# Replacements in a minibinder against demethylmenaquinone methyltransferase

The starting design was a 92-residue minibinder that set three helices against bacterial demethylmenaquinone methyltransferase. All complexes were modelled, and all binding outcomes were predicted from them rather than measured.

Target sequence: MRSQHERESSEQAEVTKRYDRMARVYDLYDAPMEIMGTKKRRVELLTNAHGSVLEVGVGTGKNLRHYAPEVRVTGIDVSTQMLARARRRAESLRQQSTLMAGDVQDLPFDDDSFDTAVGTCVFCSVADPVQGLRELGRVVKPGGRILLLEHVRPRNPILGRLADLVTVFTRRVFGFRANRRTEENVVSAGLEIVDVVRTGVWRTIIAHPPTTPQ

Starting design: SPLLRAFVAFLAAYQDFDRAFLGPEDDGTGEERYLQRAYRRYARRDRAGIPPGDSREDREDVAVARLDDLLDDAFFIIFLLFQLALAAERAQ

Structure prediction before any mutation:
Amino acid sequence: MRSQHERESSEQAEVTKRYDRMARVYDLYDAPMEIMGTKKRRVELLTNAHGSVLEVGVGTGKNLRHYAPEVRVTGIDVSTQMLARARRRAESLRQQSTLMAGDVQDLPFDDDSFDTAVGTCVFCSVADPVQGLRELGRVVKPGGRILLLEHVRPRNPILGRLADLVTVFTRRVFGFRANRRTEENVVSAGLEIVDVVRTGVWRTIIAHPPTTPQ
Amino acid sequence: SPLLRAFVAFLAAYQDFDRAFLGPEDDGTGEERYLQRAYRRYARRDRAGIPPGDSREDREDVAVARLDDLLDDAFFIIFLLFQLALAAERAQ
């Protein structure tokens, strides 16, 4: 008969196998999303990242290789599984980055701590995206940059309604909304939009923190 | 699986579409570059908040941008439907 320690070890191995299977599902989603053009948009956006950089929703660390070598990256994600993958990628790139668990809606950083904040495909899954964007405004230094790449609700009325329906399922299956209104959320958070590139459902946004304290 | 093969074919079709509209920098000479120029003129005005005028060129730029947006949006919705279907297939 197996000891209790051996039973617990076997149960942990089964849990690990379940997480590994789920990680493969995320890779299948991420790789096709890269083909849908997010990589090109991400790489262009990240050329604007300078100094001390906070990346929220770092995920598996797809952006890490694209930052300039002199950039100092702090990455956060709510998922320890994603962070484990991001750490392995940072190690393979021989990149020094600080990767930690955290929620963009309540960042564990002081005001004016970073030169740049980055969020790519993260605010579609945040429960209160306006609060998360306010937190980015808080932790980014005056004159700093907030860099966003997000997919939003289609502007076409019929496709927009389809995205509303599809969101019912993507929330349940993948934990994100396909019908976000990110430009409105950025403004509602008090951020100053400097530049927006619109291509279909994709928005590449460069913003500044508010010039007037909230 | 046939669903996965259909998805791969869909992704290839999207890449062809994206190359037609968002390909390399315009050198100003070819017909396939006309669509890129029209889209980029529209996008600059839209970003600046400048409404399109009534000229033939402005109407053509709007038409190209509307078509690109419609197709891009449709591709994204179809992409999500494929992802949901593939997730349902794997859950069995």

Binder helix 1 lay along target Pro32, Ile35 and Met36. On helix 2, Asp46 and Arg47 formed salt bridges with target Arg198 and Asp195, respectively. Helix 3 laid Phe76, Ile77, Phe79, Leu80 and Leu84 across a largely hydrophobic surface, while its Asp69 and Asp73 met target loops.

## Trial 1: Leu22Met and Phe76Met

Leu22Met and Phe76Met, when placed in the starting design, shifted predicted binding very unfavorably. Leu22 on helix 1 had only grazed the target, whereas Phe76 had rested against target His151, Val201 and Trp202. The variant could not be positioned reliably. Losing the aromatic ring was a plausible cause, but neither replacement was tested alone.

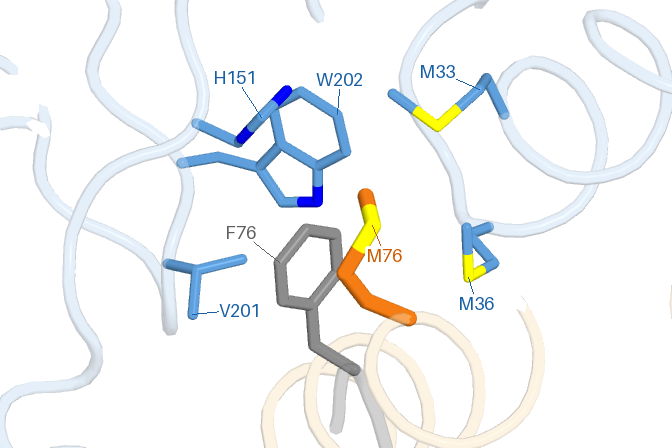
Phe76Met near target His151, Val201 and Trp202, with the old side chain gray, the new one orange and target residues blue. Here and below, any dashes link polar atoms that lie close in one sampled model; the discussion ignores those that don't recur across predictions.

## Trial 2: Ile77Glu

The binder bearing Ile77Glu was predicted to engage the target less tightly than the starting design. Ile77 had touched target Ala163, and the variant's placement was uncertain. A carboxylate probably suited this nonpolar target helix poorly.

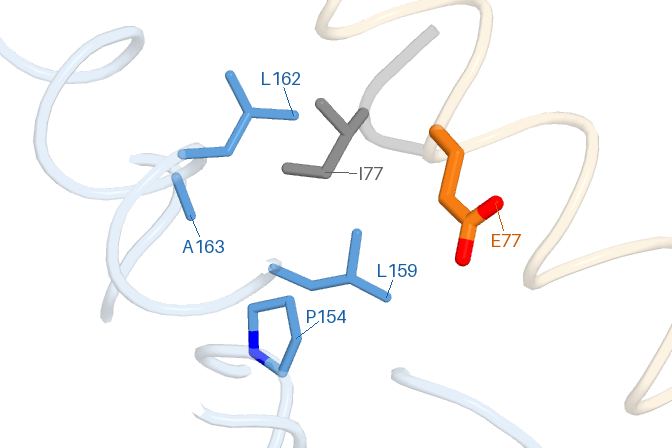
Ile77Glu near target Leu159, Leu162 and Ala163.

## Trial 3: Arg47Tyr

Seemingly, the Arg47Tyr variant's computed affinity was about the same as the starting design's. Tyrosine gave up the salt bridge to target Asp195 but lay against both that residue and its neighbor Val196, perhaps an even trade. The starting design remained the best so far.

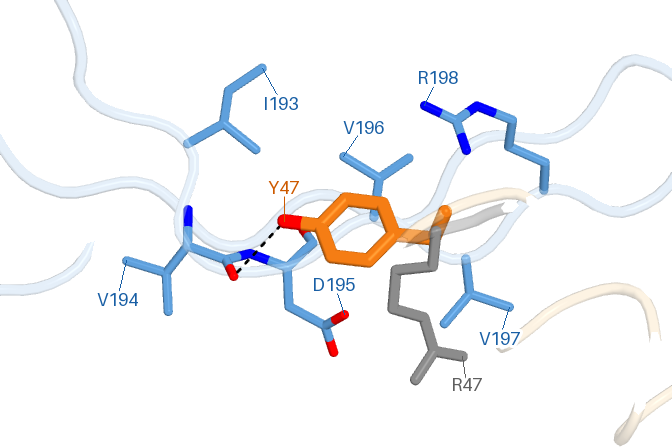
Arg47Tyr beside target Asp195, Val196 and Val197.

## Trial 4: Asp73Glu

With Asp73Glu, predicted binding went up sharply. Asp73 had hydrogen-bonded to the backbone of target Val201. Glutamate still touched that residue but bonded instead to the backbone of target Arg155 and Asn156, and binder Leu70 gained contact with the latter. The extra methylene probably let the carboxylate reach a loop better arranged to receive it. Glu73 was carried forward.

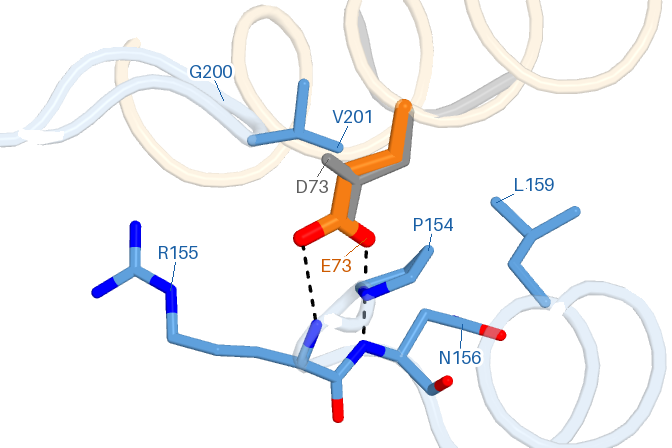
Asp73Glu among target Pro154, Arg155, Asn156 and Val201.

## Trial 5: Leu11Tyr and Leu70Tyr

The modelled affinity conferred by Leu11Tyr and Leu70Tyr trailed that of the best design so far. On helix 1, Tyr11 kept leucine's contacts with target Ile35 and Met36, adding target Pro32 and a hydrogen bond to the Met36 backbone. Position 70 still met target Asn156. However, binder Asp72 lost target Gly200, and binder Phe79 lost target Met36. The larger rings may have unsettled helix 3, though their effects could not be separated.

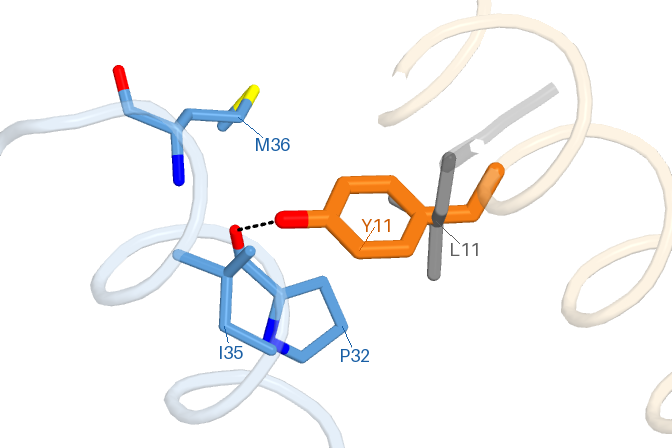
Leu11Tyr beside target Pro32, Ile35 and Met36.

## Trial 6: Asp68His

The predicted binding call for Asp68His was a large gain. Asp68 on helix 3 had made no lasting target contact, whereas histidine leaned on target Thr199. Nearby, binder Asp69 reached target Gly200 and binder Asp72 hydrogen-bonded to the target Val201 backbone, although binder Tyr39 lost its hydrogen bond to target Thr199. Either the new contact or the removal of charge from an acidic stretch of the binder could have helped. His68 was kept.

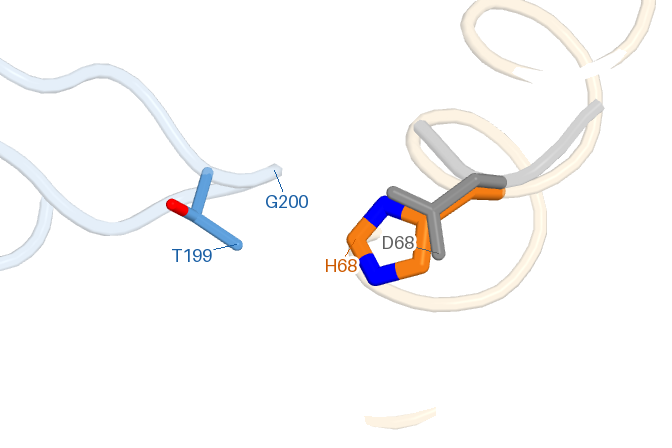
Asp68His beside target Thr199 and Gly200.

## Trial 7: His68Thr

His68Thr, when placed in the best design so far, left predicted binding about where it was. Threonine lost histidine's contact with target Thr199, which binder Leu22 and Tyr39 now touched. This suggested that the earlier gain owed more to removing aspartate than to adding the ring. His68 stayed.

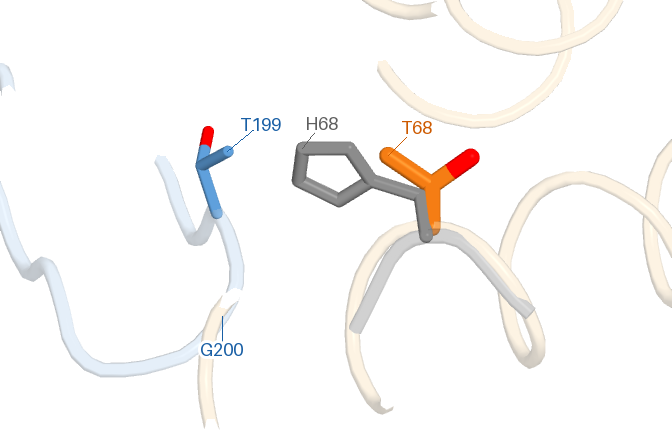
His68Thr near target Thr199 and Gly200.

## Trial 8: Ala43Gln and Asp72Asn

The binder bearing Ala43Gln and Asp72Asn was expected to engage the target more tightly than the best design so far. Ala43 on helix 2 had lacked a consistent partner. Glutamine reached the target strand, touching Val197 and hydrogen-bonding to Thr199 and the Arg198 backbone. Asn72 preserved aspartate's contact with target Gly200 and its bond to the target Val201 backbone, without the charge. Either replacement might have contributed, and both were carried forward.

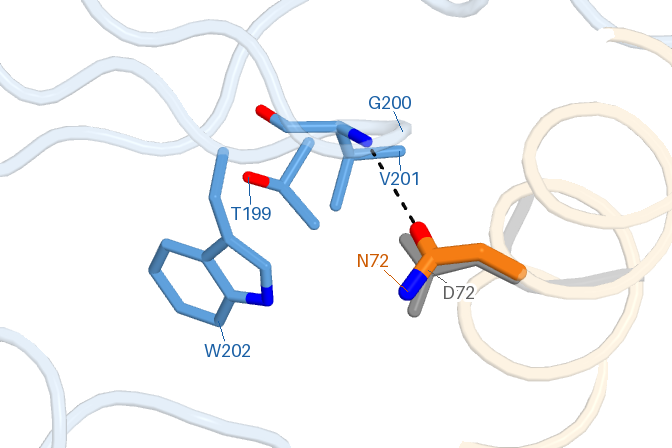
Asp72Asn beside target Gly200 and Val201.

## Trial 9: Leu70Phe

The Leu70Phe variant's predicted affinity seemed to match that of the best design so far. Phenylalanine retained the contact with target Asn156 and extended to target Leu159, but the added surface brought no evident benefit. Leu70 stayed.

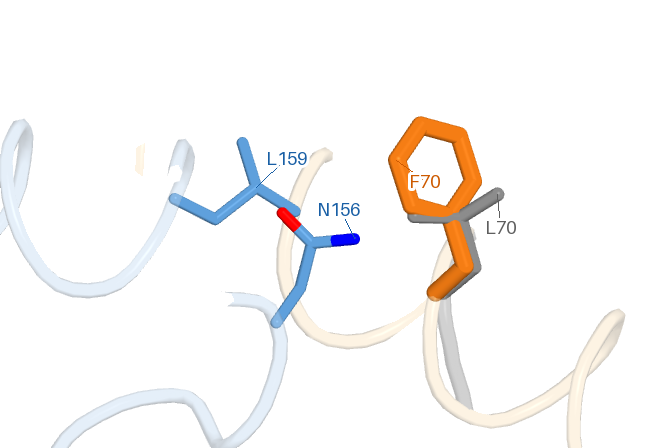
Leu70Phe beside target Asn156 and Leu159.

## Trial 10: Gln83Arg

With Gln83Arg, computed binding essentially stayed put. Gln83 on helix 3 had touched target Phe174, and arginine also reached target Tyr29. Arginine can lie favorably against aromatic rings, but it offered no clear advantage here and was not kept.

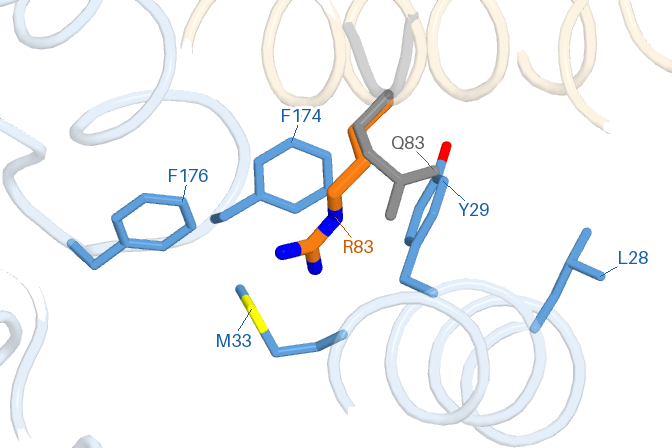
Gln83Arg near target Tyr29 and Phe174.

## Trial 11: Phe79Tyr

The predicted affinity conferred by Phe79Tyr roughly equalled that of the best design so far. Both rings sat against target Pro32, Met33 and Met36, and the hydroxyl found no hydrogen-bond partner on the target. Phe79 stayed.

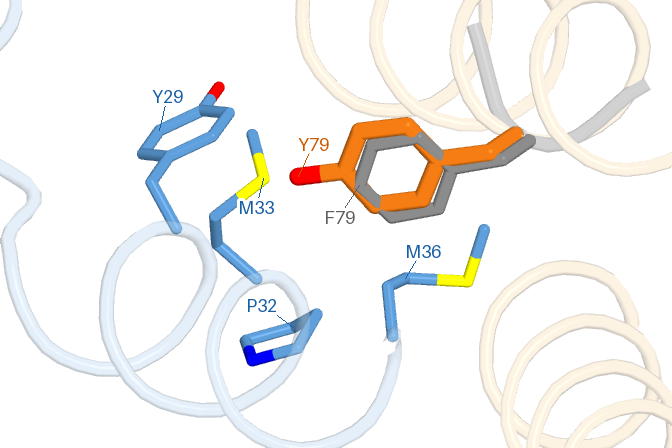
Phe79Tyr beside target Pro32, Met33 and Met36.

## Trial 12: Gln83Met

The computed binding call for Gln83Met was no appreciable change. Like arginine, methionine kept target Phe174 and added target Tyr29. Polar, charged and nonpolar side chains thus fared alike, suggesting a permissive position. Gln83 was retained.

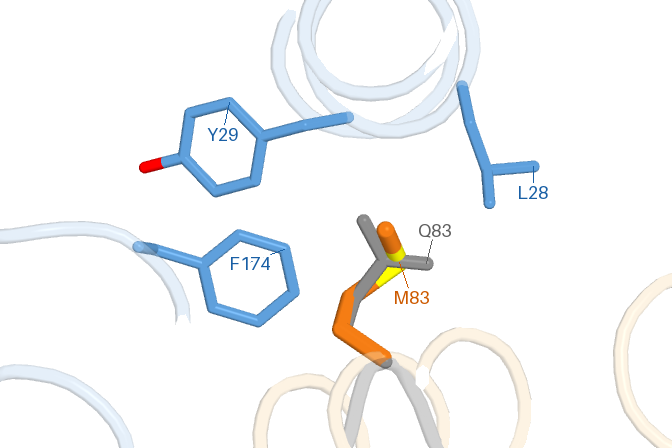
Gln83Met near target Leu28, Tyr29 and Phe174.

## Trial 13: Phe79Ser

Placing Phe79Ser in the best design so far left modelled binding about where it was. Serine kept target Met36 but lost target Pro32 and Met33. Meanwhile, binder Gln83 picked up target Leu28 and Pro32, and binder Ile77 reached target Pro154, possibly compensating for the missing ring. The replacement was not adopted.

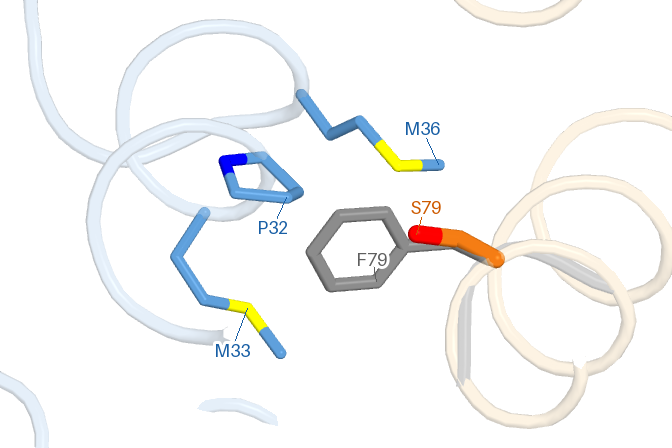
Phe79Ser near target Pro32, Met33 and Met36.

## Trial 14: Leu80Phe

The binder bearing Leu80Phe was predicted to engage the target about as tightly as the best design so far. The ring kept leucine's contacts with target Val166 and Phe176 and added target Ala178. Binder Phe76 exchanged target Met33 and His151 for Met36 and Trp202, so the interface apparently absorbed the bulk by rearranging. Leu80 stayed.

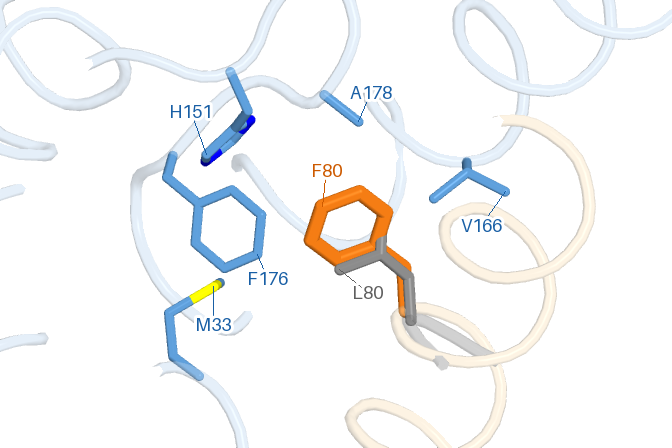
Leu80Phe among target Val166, Phe176 and Ala178.

## Trial 15: Asn72Tyr and Arg90Tyr

Seemingly, the computed affinity with Asn72Tyr and Arg90Tyr was far lower than that of the best design so far. Tyr72 touched target Thr199, giving up target Gly200 and the bond to the target Val201 backbone. Position 90, late in helix 3, moved from target Leu28 to Val25. Binder Tyr39 and Gln43 also lost packing against the target strand. A ring crowding the loop at target Gly200 was plausible, but Arg90Tyr could have shared the blame.

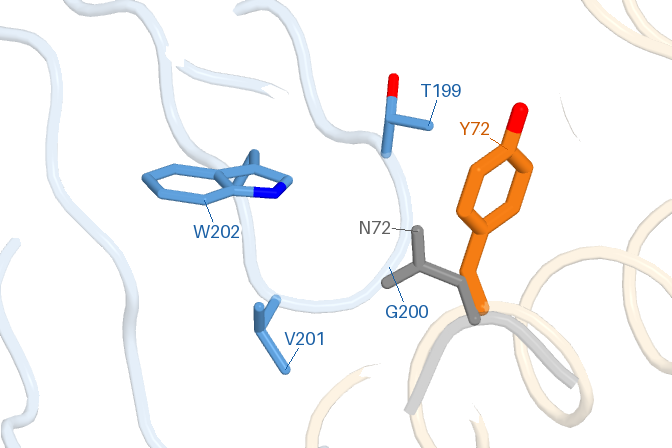
Asn72Tyr near target Thr199, Gly200 and Val201.

## The best design overall

Final design: SPLLRAFVAFLAAYQDFDRAFLGPEDDGTGEERYLQRAYRRYQRRDRAGIPPGDSREDREDVAVARLHDLLNEAFFIIFLLFQLALAAERAQ

This design carried Ala43Gln, Asp68His, Asp72Asn and Asp73Glu. Its interface was modelled with confidence, and its predicted binding was far better than the starting design's.

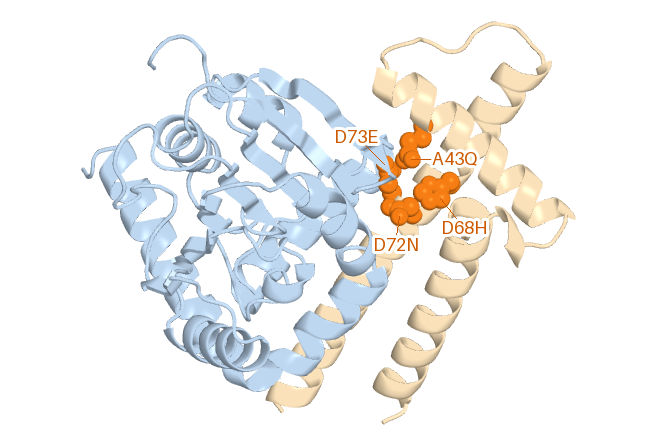
The final complex, with the target pale blue, the binder pale orange and side chains that differ from the start as orange spheres.

## What this target wants from a binder

The predictions favored a hydrophobic helix 3 face, with Phe76, Ile77, Leu80 and Leu84, beside polar side chains that reached the target's backbone. The clearest preferences were glutamate at binder position 73, long enough to bond to target Arg155 and Asn156, and histidine or threonine rather than aspartate at 68. Binder Gln43 and Asn72 were favored as a pair along target Val197 to Val201. Helix 1 covered target Pro32, Ile35 and Met36 in both the starting and final designs.

Binder positions 47, 70, 79, 80 and 83 tolerated the single replacements tried, and extra contact there brought no predicted gain. The predictions argued against glutamate at 77 and against three pairs: methionines at 22 and 76, tyrosines at 11 and 70, and tyrosines at 72 and 90.